The target is biogenesis of lysosome-related organelles complex 1 subunit 1, from Poaceae.

Target sequence: MRAQRELRRLRSAVRVAHLLVDTVDGEAHQLFVNEKRIELEARTLLSSVTRYRKQTDQWLAANNAVNSALKEIGDFENWMKIMDFECKSINAAIRSVHQS

Starting minibinder sequence: MSDDLIEEIKSRVKRLLLSLVKKESILKKIKGFIAILIDLFENGMDPDDAEEAVEEVDEEVDEEKEKEVEKVEKLV

Computed backbone of the complex, before any changes:
């Protein structure tokens, strides 16, 4: 009686162990497939990030060119203000001489 | 053009994150199943309890996976 119960328990344990091993084997197969997908997605992401860096570098260079142009405009405007001030000072000096 | 490439990068990040969530789920299942196998043979776990534990690991990990997938899908 005890020996038969021990054999049934052993058979049940072996059956469950086979289930567990088969399940782990299936999960390991899925892991292998999934690792290939991760590798592909990582490579394509890296490619996209690299293209973004190149585009950003080009945009930054264009932005620097615009800033330089705006600085030249501002320098020109400042030069026009200096010229206007000098002209007004000369005119005032001329008037002062004439009043004398 | 810069906006199109940013959206491409977001899409690729989402896909990579989904694949990483799947990897985490698979590893959790393998860990759980191996722990049960050890309990069965080394600790004298009742085979019926082991069978139930396998189902519990499967369900818990799948539920966690679905929650993580939902979080990733909300990244827009």

All structures and changes in binding described here are computed predictions, and none has been measured.

The first variant makes the binder swaps L5E, I36K and V54A, and ranks far lower than the starting design. In the starting binder, L5 rests against target R51 and Y52, while I36 and V54, on the first and second helices, both meet target L20. The variant cannot be placed reliably on the target. Charging two hydrophobic positions and shrinking a third plausibly removes too much nonpolar surface.

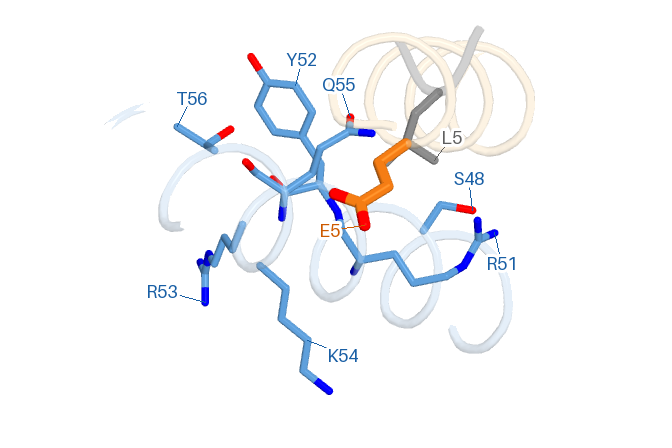
L5E overlaid on the earlier pose near target R51 and Y52, with the old side chain gray, the new one orange and target residues blue. Throughout, dashed lines are the polar contacts of just the one model drawn; a bond that most other predictions lack is treated as absent in the text.

With K22Q, I26Q and L27I, the modelled interaction gets much weaker. Midway along the binder's first helix, K22 touches target N34, I26 lies across target E27, Q30 and L31, and L27 also meets that leucine. No dependable pose emerges afterwards. Polar glutamine may cover target L31 poorly, although the other swaps could contribute.

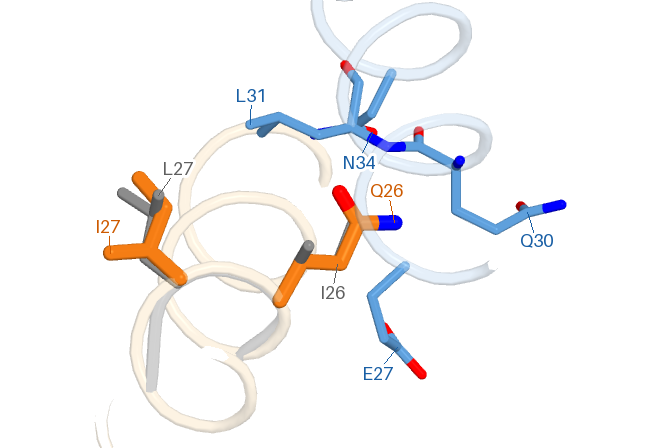
L27I and I26Q overlaid on the earlier pose near target E27, Q30 and L31.

Combining I34L, L37S and D46Y also gives a far lower rank. Binder L37 originally sits against target A17 and L20, whereas I34 and the loop residue D46 only graze target V24 and R9, respectively. The variant's position is uncertain, but a small, polar serine at 37 would be expected to leave a hydrophobic patch uncovered.

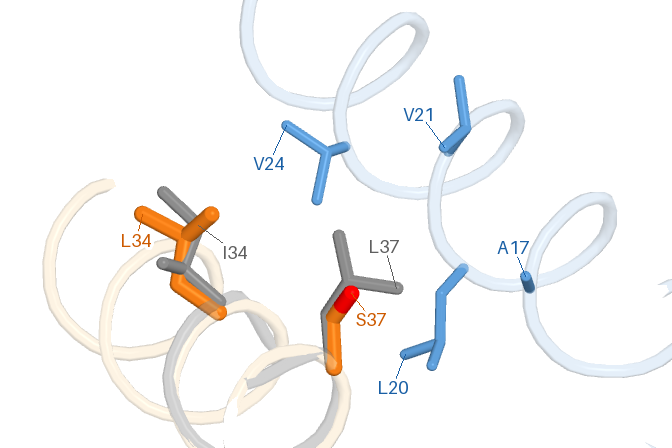
L37S and I34L overlaid on the earlier pose near target A17, L20 and V24.

A variant with V13T, K23R and V54I ranks higher. Binder R23 keeps the lysine's salt bridge to target E35 and its contact with target I38. The larger I54 reaches target L19 as well as L20, while T13 draws back from target L45. The gain may come from arginine's broader charged group or isoleucine's extra nonpolar surface. All three swaps are carried forward as the running best.

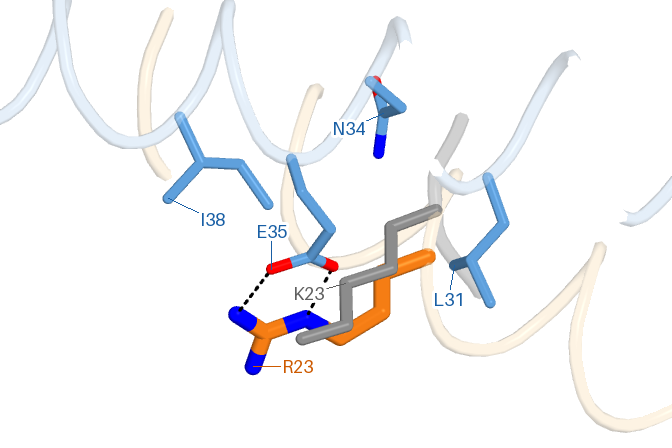
K23R beside target N34, E35 and I38.

Swapping in M1H, R23E and K29Q makes the modelled interaction weaker than that of the running best. Binder E23 touches target L31 and I38 and hydrogen-bonds to target N34, but it puts a negative charge beside target E35, where arginine formed a salt bridge. That repulsion is a likely cost. The binder also loses the contact of M1 with target W59, and Q29 has less hold on target E27 than lysine did.

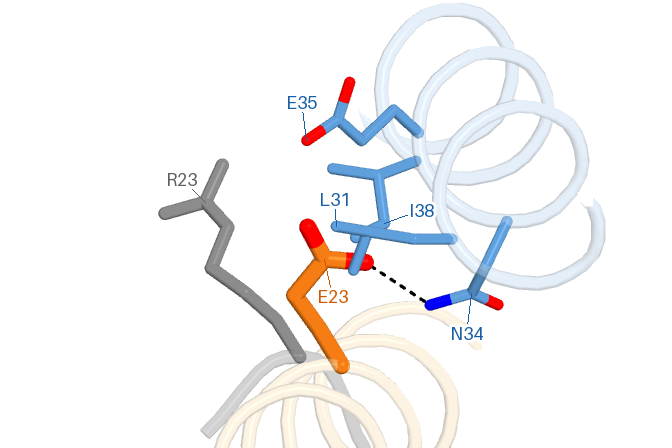
R23E beside target L31, N34, E35 and I38.

The variant carrying R23N, P47Y and E51Q ranks lower. Binder N23 gains a hydrogen bond to target N34, but neither it nor Q51 can keep the former salt bridges to target E35 and R15, respectively. On the second helix, P47 fits against target R9, S12 and A13, whereas tyrosine lies over target R15, V16 and L19. The backbone hydrogen bond from binder G44 to target R9 also disappears, suggesting that this end of the binder shifts.

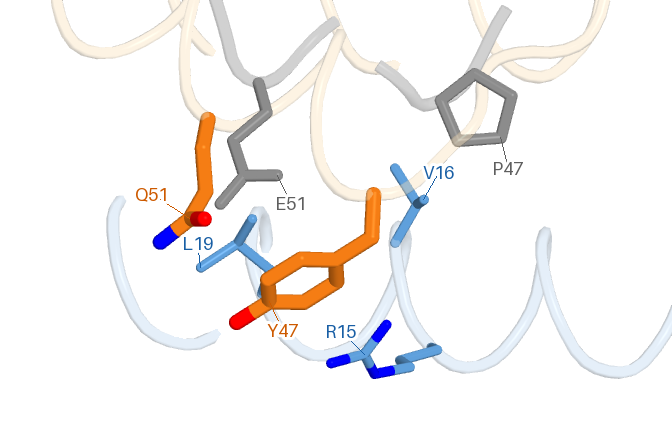
P47Y and E51Q near target R15, V16 and L19, with the old binder overlaid on the new pose.

L16H, S19D and F33Q together make the modelled interaction far weaker. In the running best, binder L16 contacts target I38 and E41, S19 hydrogen-bonds to that glutamate, and F33 spans target L20, T23, V24 and E27. The variant has no well-defined pose. Aspartate could repel target E41, and the other swaps put polar groups where hydrophobic side chains covered the target helix.

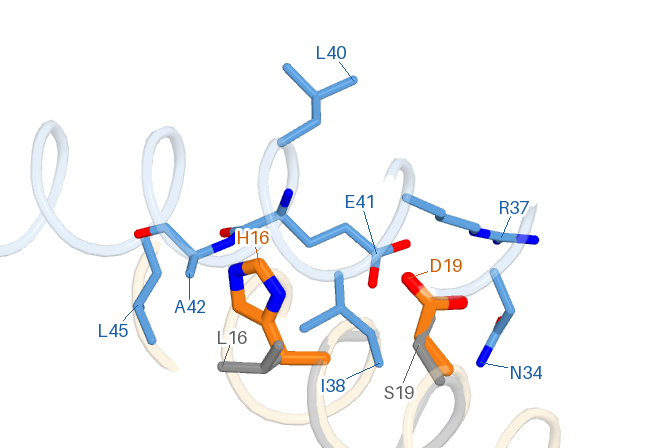
L16H and S19D overlaid on the earlier pose near target N34, I38 and E41.

After M1K, S2A and L40M, the design ranks lower. Binder M40 still meets target A13 and V16 but loses the leucine's contact with target A17, from which binder F41 also separates. K1 gives up target W59 and merely brushes target Q55, as position 2 does before and after. Flexible methionine may fill the shallow alanine patch less well than leucine, though the N-terminal loss could also matter.

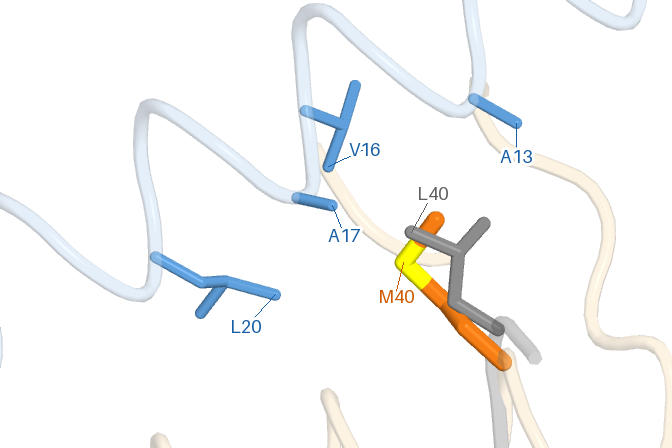
L40M beside target A13, V16 and A17.

A much lower rank follows L5S, R23N and G44Y. Beforehand, binder L5 covers target S48, R51 and Y52, R23 pairs with target E35, and the backbone of G44 bonds to target R9. The new arrangement cannot be predicted with confidence. Serine offers little nonpolar surface, asparagine has no charge, and tyrosine may not tolerate the loop shape that glycine allows.

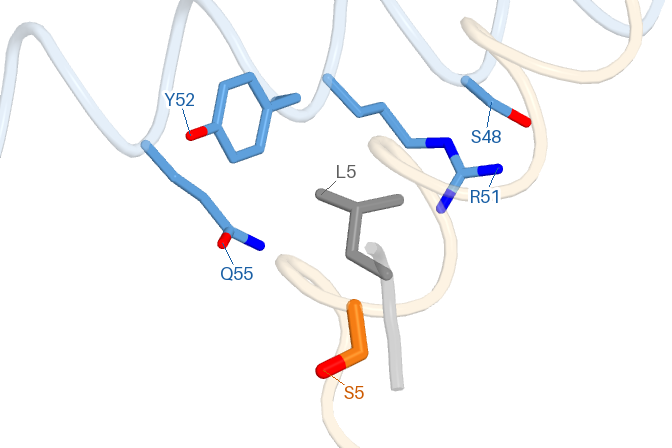
L5S overlaid on the earlier pose near target S48, R51 and Y52.

With R15K, S19L and F41V, the modelled interaction gets stronger. Binder L19 gives up the serine's hydrogen bond to target E41 but lies across target R37, I38 and E41, keeping the backbone bond to target N34. Binder K15 settles against target E41, and binder R12 now forms a salt bridge with it, while losing a hydrogen bond to target S48 and moving away from the like charge of target R51. V41 no longer reaches target A17.

Leucine plausibly helps by covering the isoleucine and the nonpolar stems of its charged neighbours, though its effect is not isolated. These swaps join the earlier ones in the new running best.

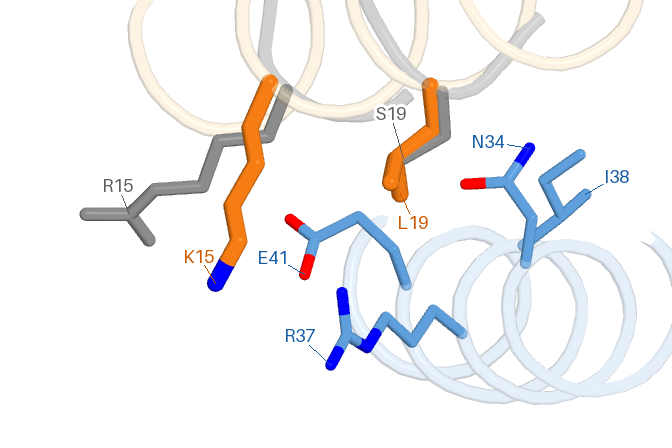
S19L and R15K beside target N34, R37, I38 and E41.

The variant with I6L, I9V and E51L ranks about level with the running best. Binder L6 keeps the contact with target Y52, while the shorter V9 loses it but retains target S48 and V49. L51 stays against target V16 without the salt bridge to target R15, and binder L5 gains target Q55. The lost contacts appear dispensable or compensated, and the swaps are not kept.

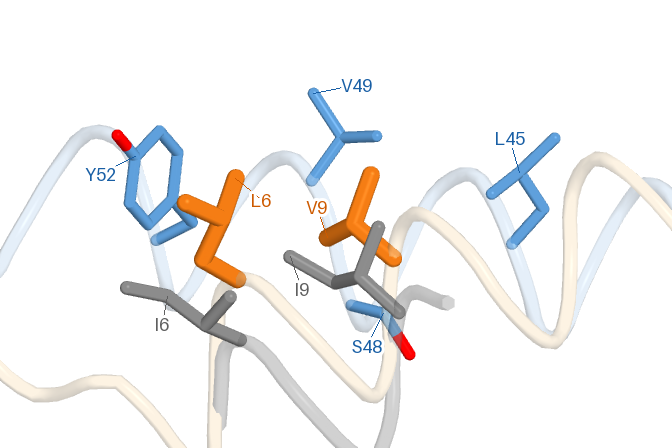
I9V and I6L beside target S48, V49 and Y52.

I6L, K22R and S25A leave the modelled interaction essentially unchanged. Binder R22 adds hydrogen bonds to target Q30 and N34 but, like lysine, sits close to the positive target R37. L6 drifts off target Y52 in this model, and position 25 has no lasting target contact with either residue. The new bonds may be worth little in competition with water, or may be offset. The running best stands.

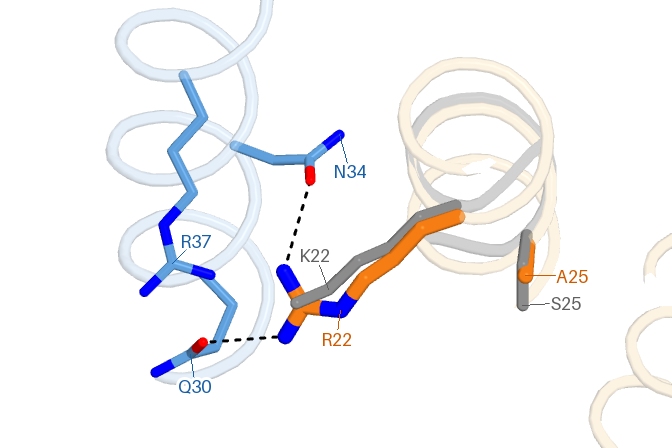
K22R and S25A with target Q30, N34 and R37.

Introducing L19F, A50L and E51M ranks the design far lower. Binder L19 had fitted against target R37, I38 and E41, while A50 skimmed target V16 and E51 paired with target R15. No trustworthy pose remains. Since an earlier variant lost that salt bridge without a net penalty, crowding by the rigid ring at 19 or the larger side chain at 50 seems a likelier cause.

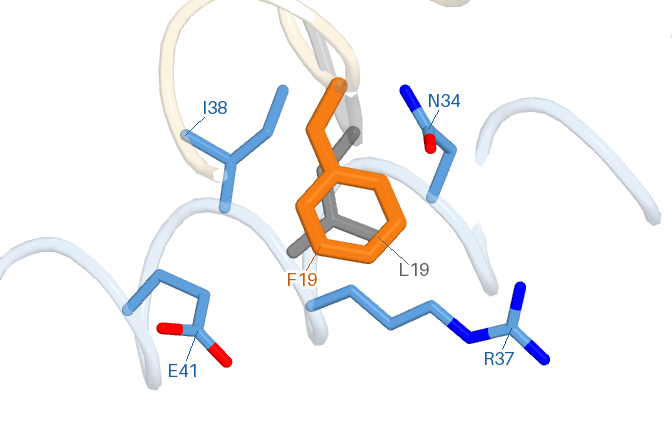
L19F beside target N34, R37, I38 and E41.

The modelled interaction gets weaker with T13M, K22S and I54V. Binder M13 restores fuller contact with target L45 and V54 still meets target L20, but the short S22 hardly reaches target N34. Elsewhere, binder L20 separates from target I38, and the bond from binder G44 to target R9 is lost. These scattered losses suggest a poorer overall fit that cannot be assigned to one swap.

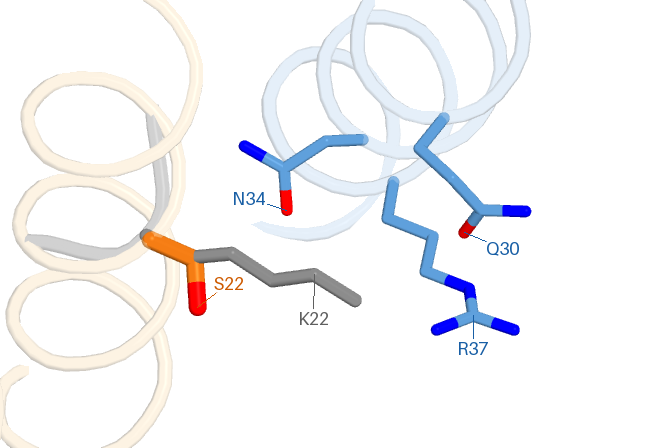
K22S beside target Q30, N34 and R37.

A variant bearing S2M, P47A and A50I ranks much lower. Binder M2 gains target Y52 and I50 presses more fully on target V16, but A47 keeps only target S12, losing the proline's contacts with target R9 and A13. Binder I34, L37 and L40 lose target V24, A17 and A13, respectively. Extra bulk at 50 may wedge the surfaces apart, while removing proline may loosen the start of the second helix.

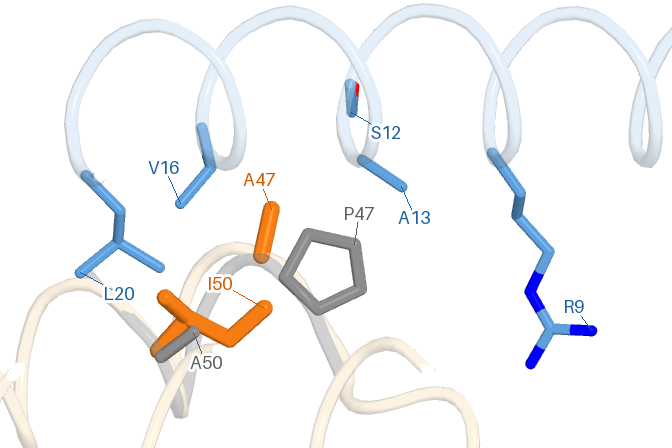
P47A and A50I beside target R9, S12, A13 and V16.

R12W, I34Y and P47H make the modelled interaction much weaker. In the running best, binder R12 pairs with target E41 and lies along target T44 and L45, I34 meets target V24, and P47 nestles by target A13. The variant's placement is unresolved. Tryptophan cannot supply the salt bridge, and all three rings may be too large for the available spaces.

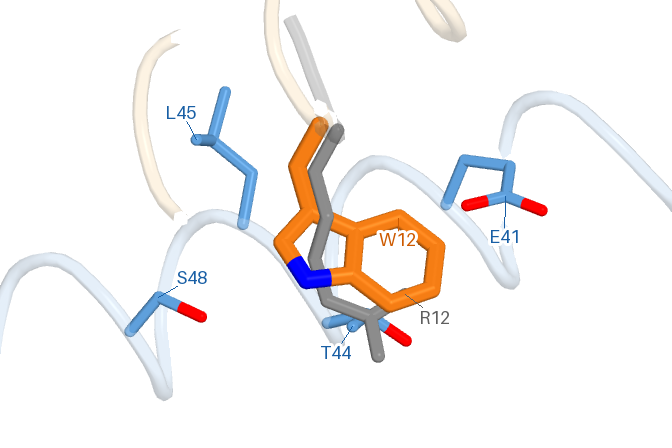
R12W beside target E41, T44 and L45.

With I6L, K15R and E73L, the rank holds about steady. Binder R15 adds a salt bridge to target E41, L6 touches target Y52 only lightly, and binder I34 loses target V24. Position 73 stays clear of the interface. Lysine and arginine both seem acceptable at 15, perhaps because binder R12 already offers that glutamate a partner. None of these swaps is retained.

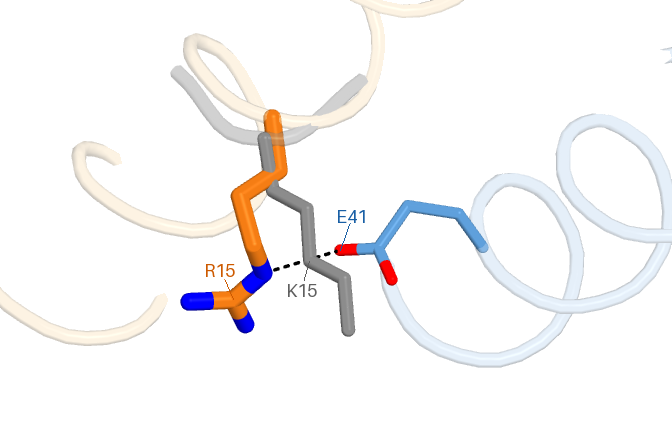
K15R beside target E41.

The combination L27F, I30Y and E51G ranks lower. Binder F27 leaves target L31 for the sequence-distant target M83, and Y30 moves from target E27 to V24. G51 loses both target R15 and V16, while binder G44 and P47 let go of target R9. The aromatic rings appear to alter how the binder sits, and glycine may also destabilize its second helix.

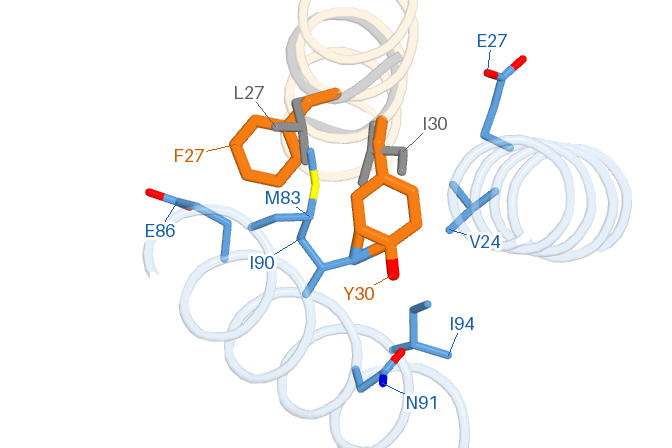
I30Y and L27F near target V24, E27 and M83, with the old binder overlaid on the new pose.

S2G, E8S and P47L give a weaker modelled interaction. Binder S8 loses the glutamate's salt bridge to target R51 and hydrogen bond to target S48. L47 meets target S12 and V16 instead of R9, S12 and A13, while position 2 remains marginal. Binder F33, L40 and G44 lose target V24, A13 and R9, respectively. Losses at both ends of the interface probably contribute.

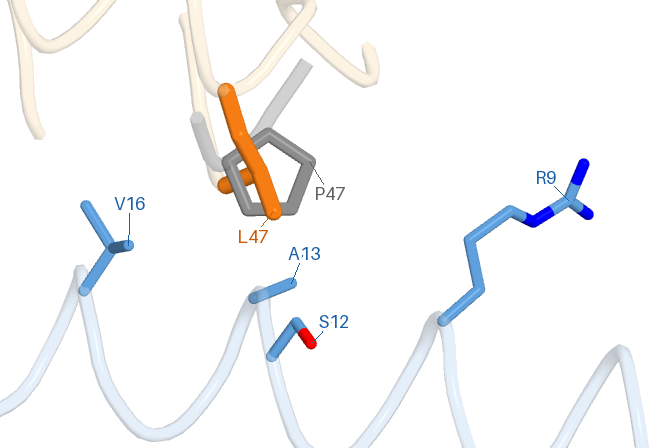
P47L beside target R9, S12, A13 and V16.

The best design overall carries V13T, R15K, S19L, K23R, F41V and V54I. It ranks far higher than the starting design, and its interface is predicted with confidence.

Final sequence: MSDDLIEEIKSRTKKLLLLLVKRESILKKIKGFIAILIDLVENGMDPDDAEEAIEEVDEEVDEEKEKEVEKVEKLV

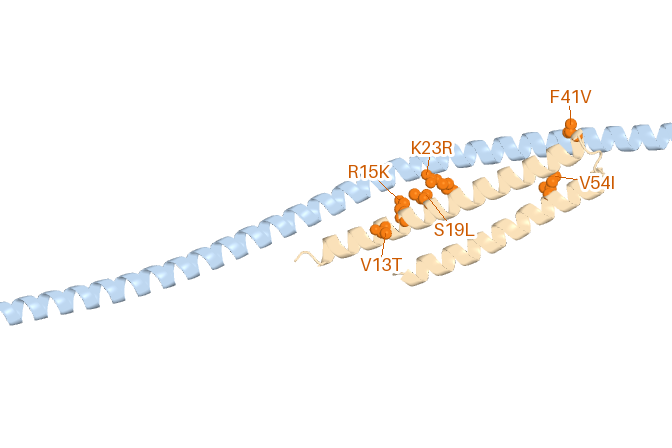
The whole final complex, with the target pale blue, the binder pale orange and side chains that differ from the start as orange spheres.

For this target, the predictions favor a long, closely fitting hydrophobic stripe on the binder's first helix. Binder L5 and I9 cover the region from target S48 to Y52, binder L16, L19 and L20 surround target I38, and binder I26 and L27 cover target L31. Binder F33, I36, L37 and L40, helped by I54, cover the patch from target A13 to V24. Medium-sized aliphatic side chains suit most of these positions, with phenylalanine retained at 33.

Along that stripe, the predictions favor complementary charges, with binder E8 facing target R51, binder R12 facing target E41, and binder R23 facing target E35. Where the helices join, they favor compact residues, namely binder G44, P47 and A50. Every variant replacing that proline ranks lower. Binder positions 6, 15 and 51 look more forgiving.

The changes to avoid are polar replacements within the stripe, acidic residues facing target E35 or E41, and extra bulk at binder positions 19, 47 and 50 or new rings at 27, 30 and 34. Because every variant combines several swaps, these preferences are inferred from groups of changes rather than shown for single residues.